Shaping a minibinder against a peptidase C51 domain

Our target is a peptidase C51 domain-containing protein from Actinomycetota. The site we are looking at is mostly loops, with exposed aromatic side chains and backbone groups available for hydrogen bonding.

Here is the target sequence: MLAILLSGPYAQPAHADAAPAPAPALRTAAFDASGYPWPAQDGWALDGHGYWEGECTSFVAWALRHDGRPRSKWPDFLGNAWHWTGSALVTMPQPGDVAQWDAGYDGADSLGHVAYVVGANAGGTYIVDEYNWYTFHRFDTRVIAPNEPSRYLRF

And here is our starting design, a helical minibinder of 66 residues: NVEEKIREILEEMVEQIIENDEAYSKFSEELGGSISKQQFGGILETLEQIVLLSLKDILEVIKKSQ

The two are predicted to dock like this:
Amino acid sequence: MLAILLSGPYAQPAHADAAPAPAPALRTAAFDASGYPWPAQDGWALDGHGYWEGECTSFVAWALRHDGRPRSKWPDFLGNAWHWTGSALVTMPQPGDVAQWDAGYDGADSLGHVAYVVGANAGGTYIVDEYNWYTFHRFDTRVIAPNEPSRYLRF
Amino acid sequence: NVEEKIREILEEMVEQIIENDEAYSKFSEELGGSISKQQFGGILETLEQIVLLSLKDILEVIKKSQ
């Protein structure tokens, strides 16, 4: 029997390829990612903001609520990651911008992916904090190439 | 299998509703007019996901009713 809990809407981490080693990077984010309330959700529970605890969307929306922006900019109930739209698209993201992957793009699953930009390296790569990329409902920090996501959103 | 096919049908139905401007306008009007189109889509996607998490149990109930 196919278990819905094992194959739910977010059944696997967004990325199946071997994990790159995390690199130390310049971090300029205004929040501490350890403040995210659901660092180890092994199942499916709604976060009260329109997302599932431990999903990439839940984490990024939480980060956007906790980085000092006004409440009018908080992105509650925006749906699956690939559907998110912000106030603007940006080509050179800054801390506080969101990297977005379309469904199936560059390793993202069928619901897409979002990650919170926390900084940039001198060589032109970016540092993101995210959930659910390497490990189901778990945190990671990645260094990404500028063209690795489909686009960058500003909220 | 049957669960997978029903999931695909549900996903198609939800996507069609999300893209329907008349459905959005009526839904938004019922909620006082403060829901964006993106939020309408997000709410429907969440409802779809809730149904999918329960789909096994729903199908068992239907099977027992046959």

All the structures and binding effects here come from computation, and none has been tested in an experiment.

At the start, the binder's second helix lies across the target's W44 and W52 and the stretch from D76 to T85. Each variant is built on the current lead and compared with it.

We begin with N1H and E45K. The binder's N1 has no steady contact, while its E45 hydrogen-bonds to the target's H83 and the backbone of N80. In the prediction, the pair appears to compromise binding. No reliable pose emerges. Lysine cannot accept hydrogen bonds as glutamate does, which may matter, though the edits are not separated.

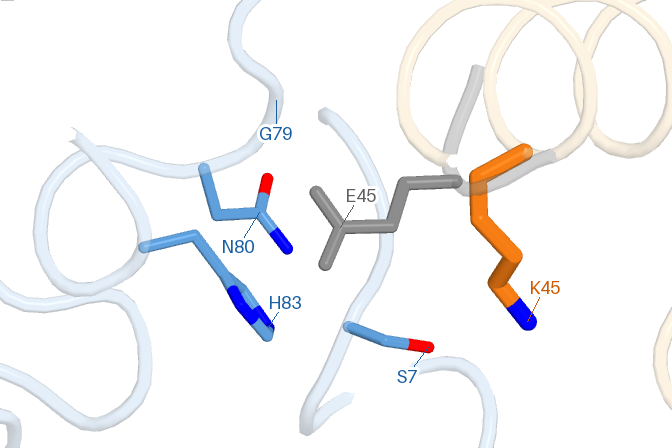
E45K near the target's N80 and H83, with the old side chain gray, the new one orange and target residues blue. Dashes in these pictures mark polar contacts in a single prediction; the text goes by what most predictions agree on, which may be fewer bonds.

Next come G42N and I50A. G42 grazes the target's F77, L78 and G79, and I50 packs against its W52. The change seems to hurt predicted binding, and the pose is uncertain. Asparagine may crowd the loop, or alanine may leave the tryptophan poorly covered.

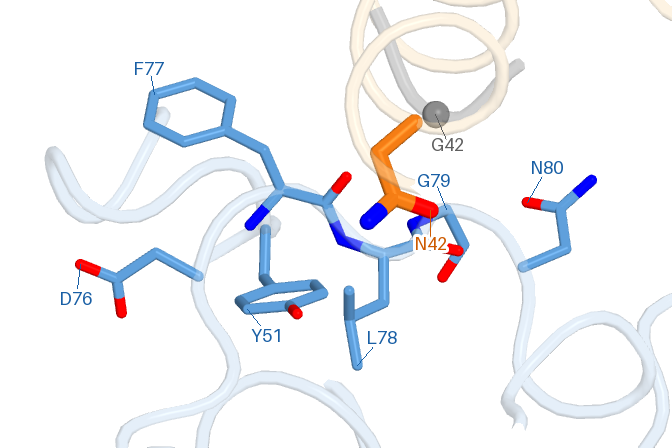
G42N laid onto the earlier pose, near the target's F77, L78 and G79.

Now take D57A, at a second-helix position with no lasting target contact. Modeled engagement of the target intensifies. Alanine makes no contact either, so the interface offers no explanation, although alanine generally suits a helix better than aspartate. This becomes the current lead.

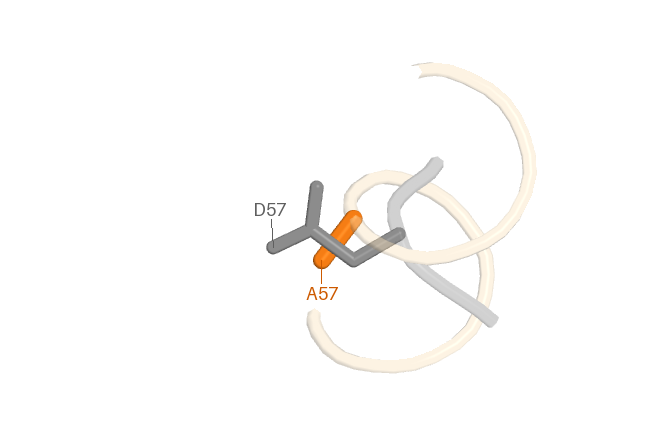
D57A, with the old binder laid onto the new pose and no target residue close enough to draw.

Q49E and L53P replace two residues that both rest on the target's W44 and W52. When you put them into the binder, predicted affinity falls sharply. The model cannot settle on a pose. Proline tends to break helices, making it a natural suspect.

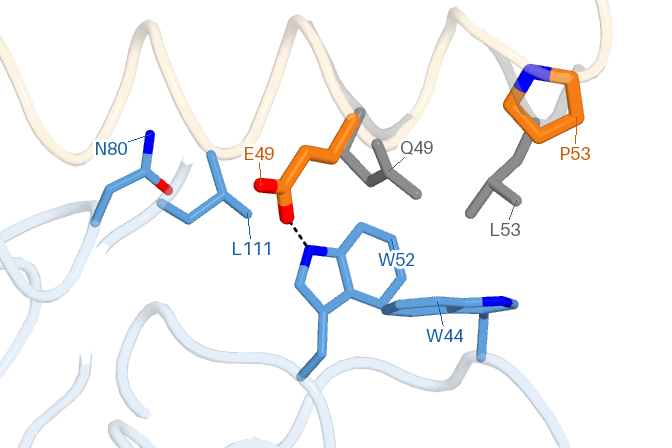
Q49E and L53P beside the target's W44 and W52.

Q49E appears again, with K26R at a first-helix position that has no steady contact. Introducing these decreases predicted affinity, again with no dependable pose. With proline absent, suspicion also falls on the glutamate beside the tryptophans, but it is never tested alone.

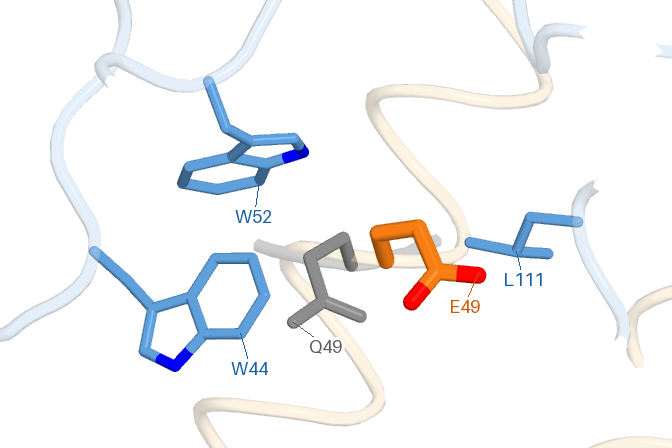
Q49E near the target's W44, W52 and L111.

Then we have Q38H and E45T. Q38 packs on the target's L78 and W84 and hydrogen-bonds to T85 and the H83 backbone; E45 bonds to N80 and H83. The pair appears to compromise modeled binding severely. The binder cannot be placed reliably, perhaps because neither replacement reproduces the reach of the original polar groups.

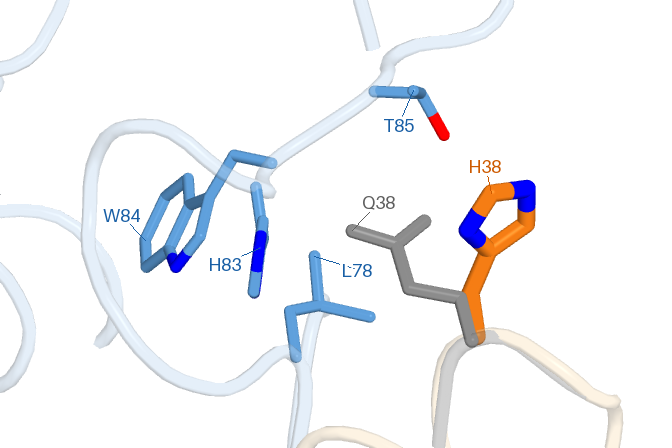
Q38H laid onto the earlier pose, among the target's L78, H83, W84 and T85.

Q38M and L53Y alter that same glutamine and the leucine on the target's tryptophans. This change seems to hurt predicted binding badly, leaving the pose unresolved. Methionine gives up the amide's hydrogen bonding, and tyrosine may be too bulky.

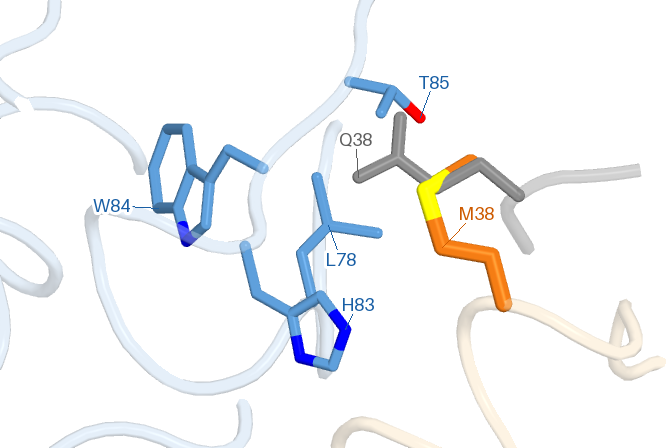
Q38M beside the target's L78, H83, W84 and T85.

Over on the first helix, D21I and L31E replace residues with no steady hold on the target. Computed engagement intensifies greatly. I21 still makes no contact, but E31 forms a salt bridge with the target's R71. The binder's Q16 also gains a hydrogen bond to the W44 backbone and packs on W52, and its A23 meets G48. The salt bridge plausibly helps seat this helix, though I21 may contribute. Both edits enter the current lead.

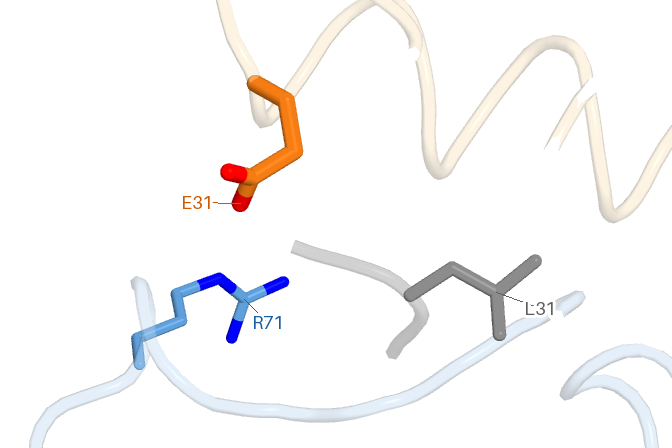
L31E and the target's R71, with the old binder laid onto the new pose.

Consider E30D and G42E. E30 also pairs with the target's R71, and G42 skims the F77 to G79 loop. When you put these in, predicted affinity falls steeply. No convincing pose remains. Aspartate may be too short for the arginine, or glutamate too large for the glycine's space.

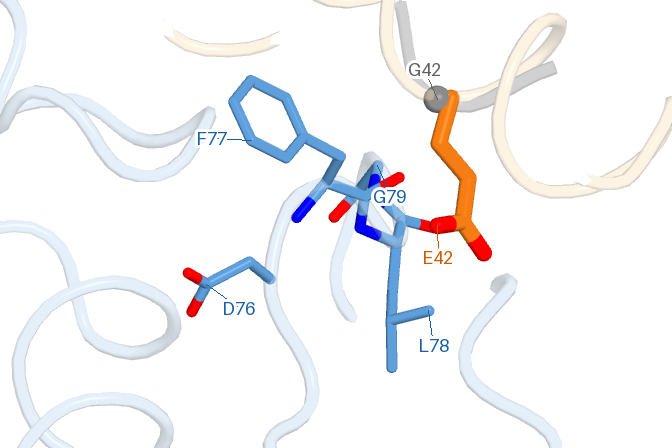
G42E laid onto the earlier pose, near the target's D76 to G79.

Q38E and Q49D turn amides into acids. Q38 sits among the target's L78, H83, W84 and T85, while Q49 now packs on W52 and hydrogen-bonds to W52 and N80. Introducing them leaves predicted affinity about unchanged. E38 keeps L78 and bonds to T85 and its backbone, D49 retains only the W52 packing, and the binder's E12 picks up the target's L2 and A3. Gains may offset losses, so an acid at 49 is not always costly. The current lead stays.

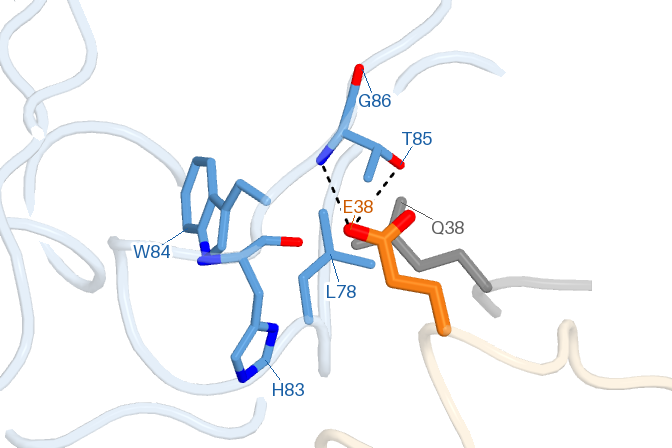
Q38E near the target's L78, H83, W84 and T85.

F27A and Q49A trim the phenylalanine lying on the target's D76 and F77 and the glutamine bonded to W52 and N80. In the model, this appears to compromise binding. A27 only brushes F77, A49 packs on W52 without hydrogen bonds, and Q38 loses its bond to H83. New contacts elsewhere, including with the target's L6, apparently do not compensate.

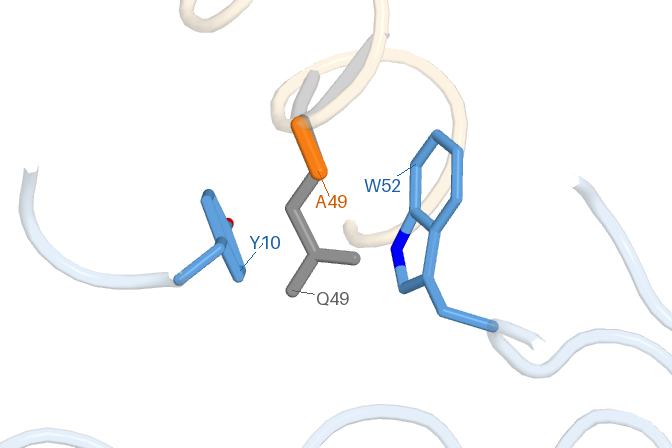
Q49A near the target's Y10 and W52, with the old binder laid onto the new pose.

With G42F and L53I, we revisit the glycine by the target's loop and the leucine on its tryptophans. The change seems to hurt predicted binding a great deal. F42 packs on L78, G79 and H83, and I53 adds I4 and Y10 to W44 and W52. But the pose shifts, and the binder's Q16, Y24 and Q38 lose their packing on W52, F77 and L78, respectively. New contacts can evidently come at the expense of the overall fit.

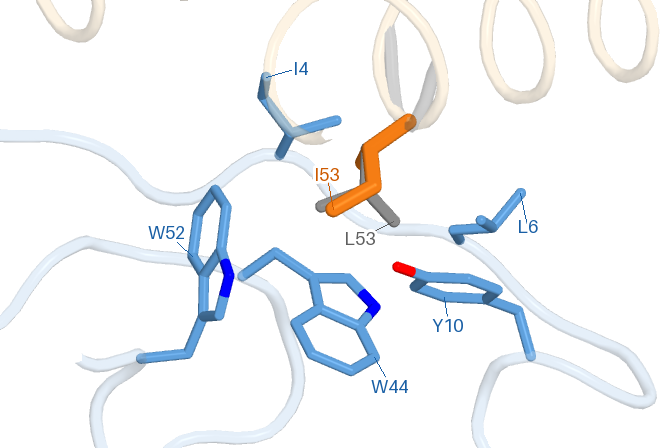
L53I near the target's I4, Y10, W44 and W52, with the old binder laid onto the new pose.

A23S changes the alanine resting on the target's G48. Modeled engagement persists essentially unchanged. Serine keeps G48 and also touches F77, so either small residue seems to fit. We keep alanine.

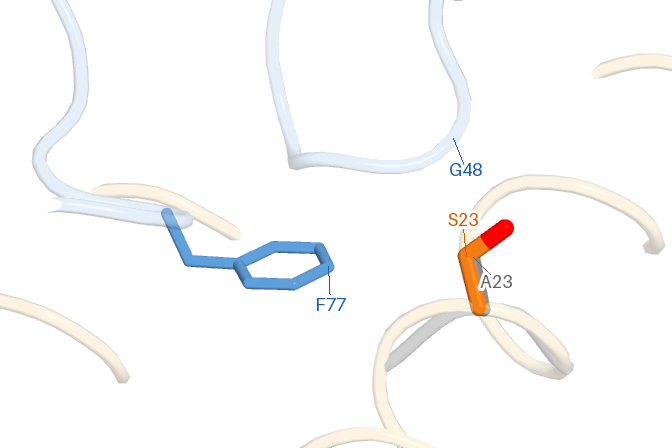
A23S by the target's G48 and F77, with the old binder laid onto the new pose.

G42K and E45K place lysines where the binder skims the target's G79 and bonds to N80 and H83. When you put them in, predicted affinity drops a long way, and no pose is trustworthy. Crowding and lost hydrogen bonds are both plausible causes.

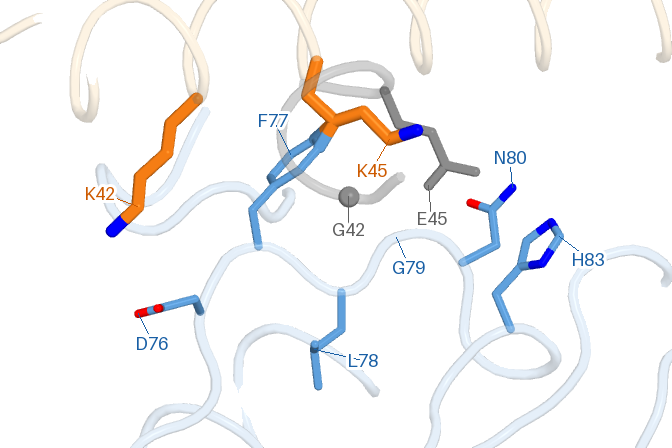
E45K and G42K along the target's D76 to N80 and H83.

L53E changes just the leucine on the target's W44 and W52. Introducing it decreases predicted affinity. Glutamate leaves both rings and only grazes L2 and L5, while Q16 loses its W44 bond and Q49 its W52 packing. This single edit suggests that nonpolar packing here supports neighboring contacts too.

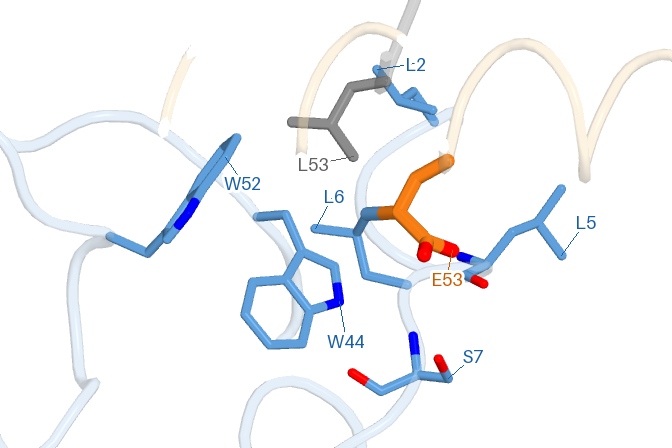
L53E near the target's L2, L5, W44 and W52.

Now G41E and I43F. G41 has no regular partner, and I43 packs against the target's F77. The pair appears to boost predicted binding. F43 stays on F77, E41 makes no steady contact, and E45 loses its packing on N80. Ring against ring may fit better, or replacing glycine may steady the helix; we cannot tell which. Both join the current lead.

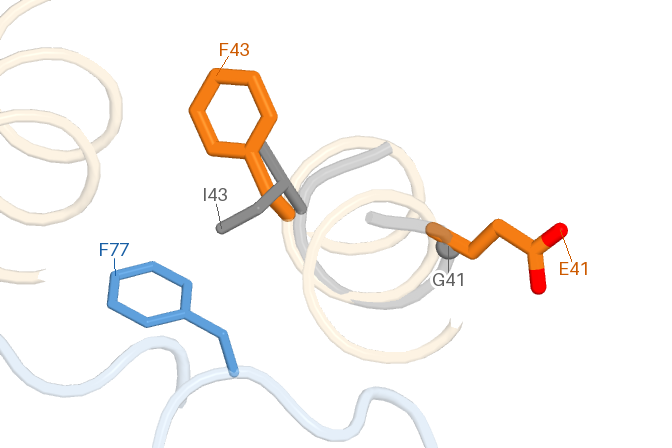
I43F and G41E, shown with the target's F77.

Q39R and Q49W replace the glutamine that packs on the target's F77 and bonds to the D76 backbone, and the one bonded to W52 and N80. The change seems to hurt computed binding. R39 bonds to the W74 and D76 backbones but trades F77 for L78, and F43 loses F77 too. W49 packs on W52 and L111 without hydrogen bonds. Uncovering F77 may be part of the cost.

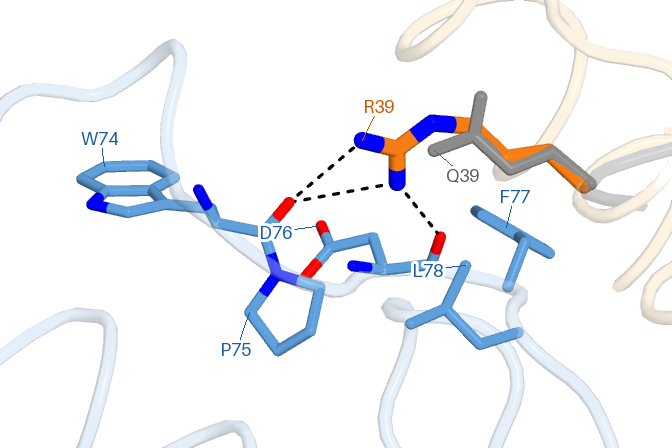
Q39R near the target's W74 to L78, with the old binder laid onto the new pose.

N20L changes a residue in glancing contact with the target's L46, G50 and F77. Predicted engagement persists at about the same level. Leucine touches them just as lightly, and although the binder's E19 gains packing on L46, there seems little to bury here. Asparagine stays.

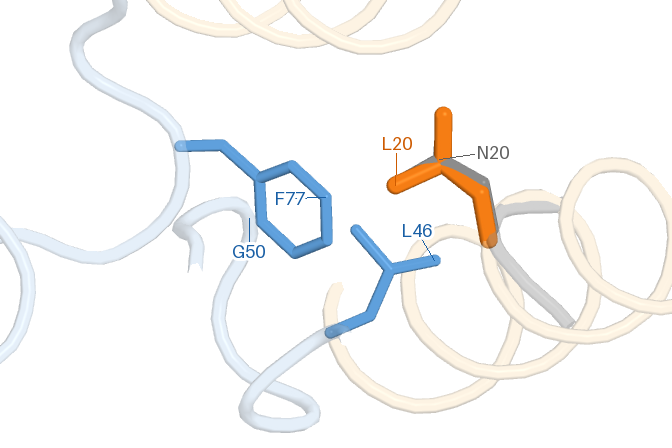
N20L near the target's L46, G50 and F77, with the old binder laid onto the new pose.

So the best design carries D21I, L31E, G41E, I43F and D57A. It is predicted to bind far better than the start, with a confidently modeled interface.

Here is its sequence: NVEEKIREILEEMVEQIIENIEAYSKFSEEEGGSISKQQFEGFLETLEQIVLLSLKAILEVIKKSQ

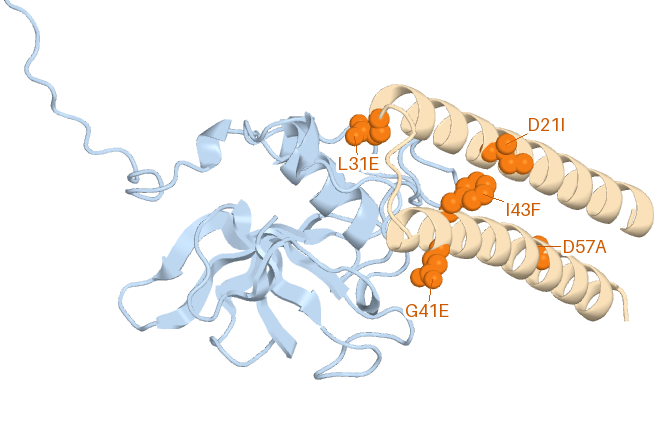
The whole final complex, with the target pale blue, the binder pale orange and side chains that differ from the start as orange spheres.

What does this target want? The predictions favor covering its aromatic rings: the binder's I50 and L53 on W52, with L53 also on W44, and Y24, F27 and F43 around F77. They favor glutamates at binder positions 30 and 31, facing the target's R71. They also favor polar groups that reach the loops, with Q16 bonding to W44, Q38 to L78, H83 and T85, Q39 to D76, E45 to N80 and H83, T46 to G50, and Q49 to W52 and N80. Acids at 38 and 49 are tolerated together, and a small residue suits 23.

The clearest thing to avoid is an acid at 53. The predictions also lean against proline there, enlarging G42, shortening F27, and replacing E45 with lysine or threonine, although each of those is seen only alongside another edit.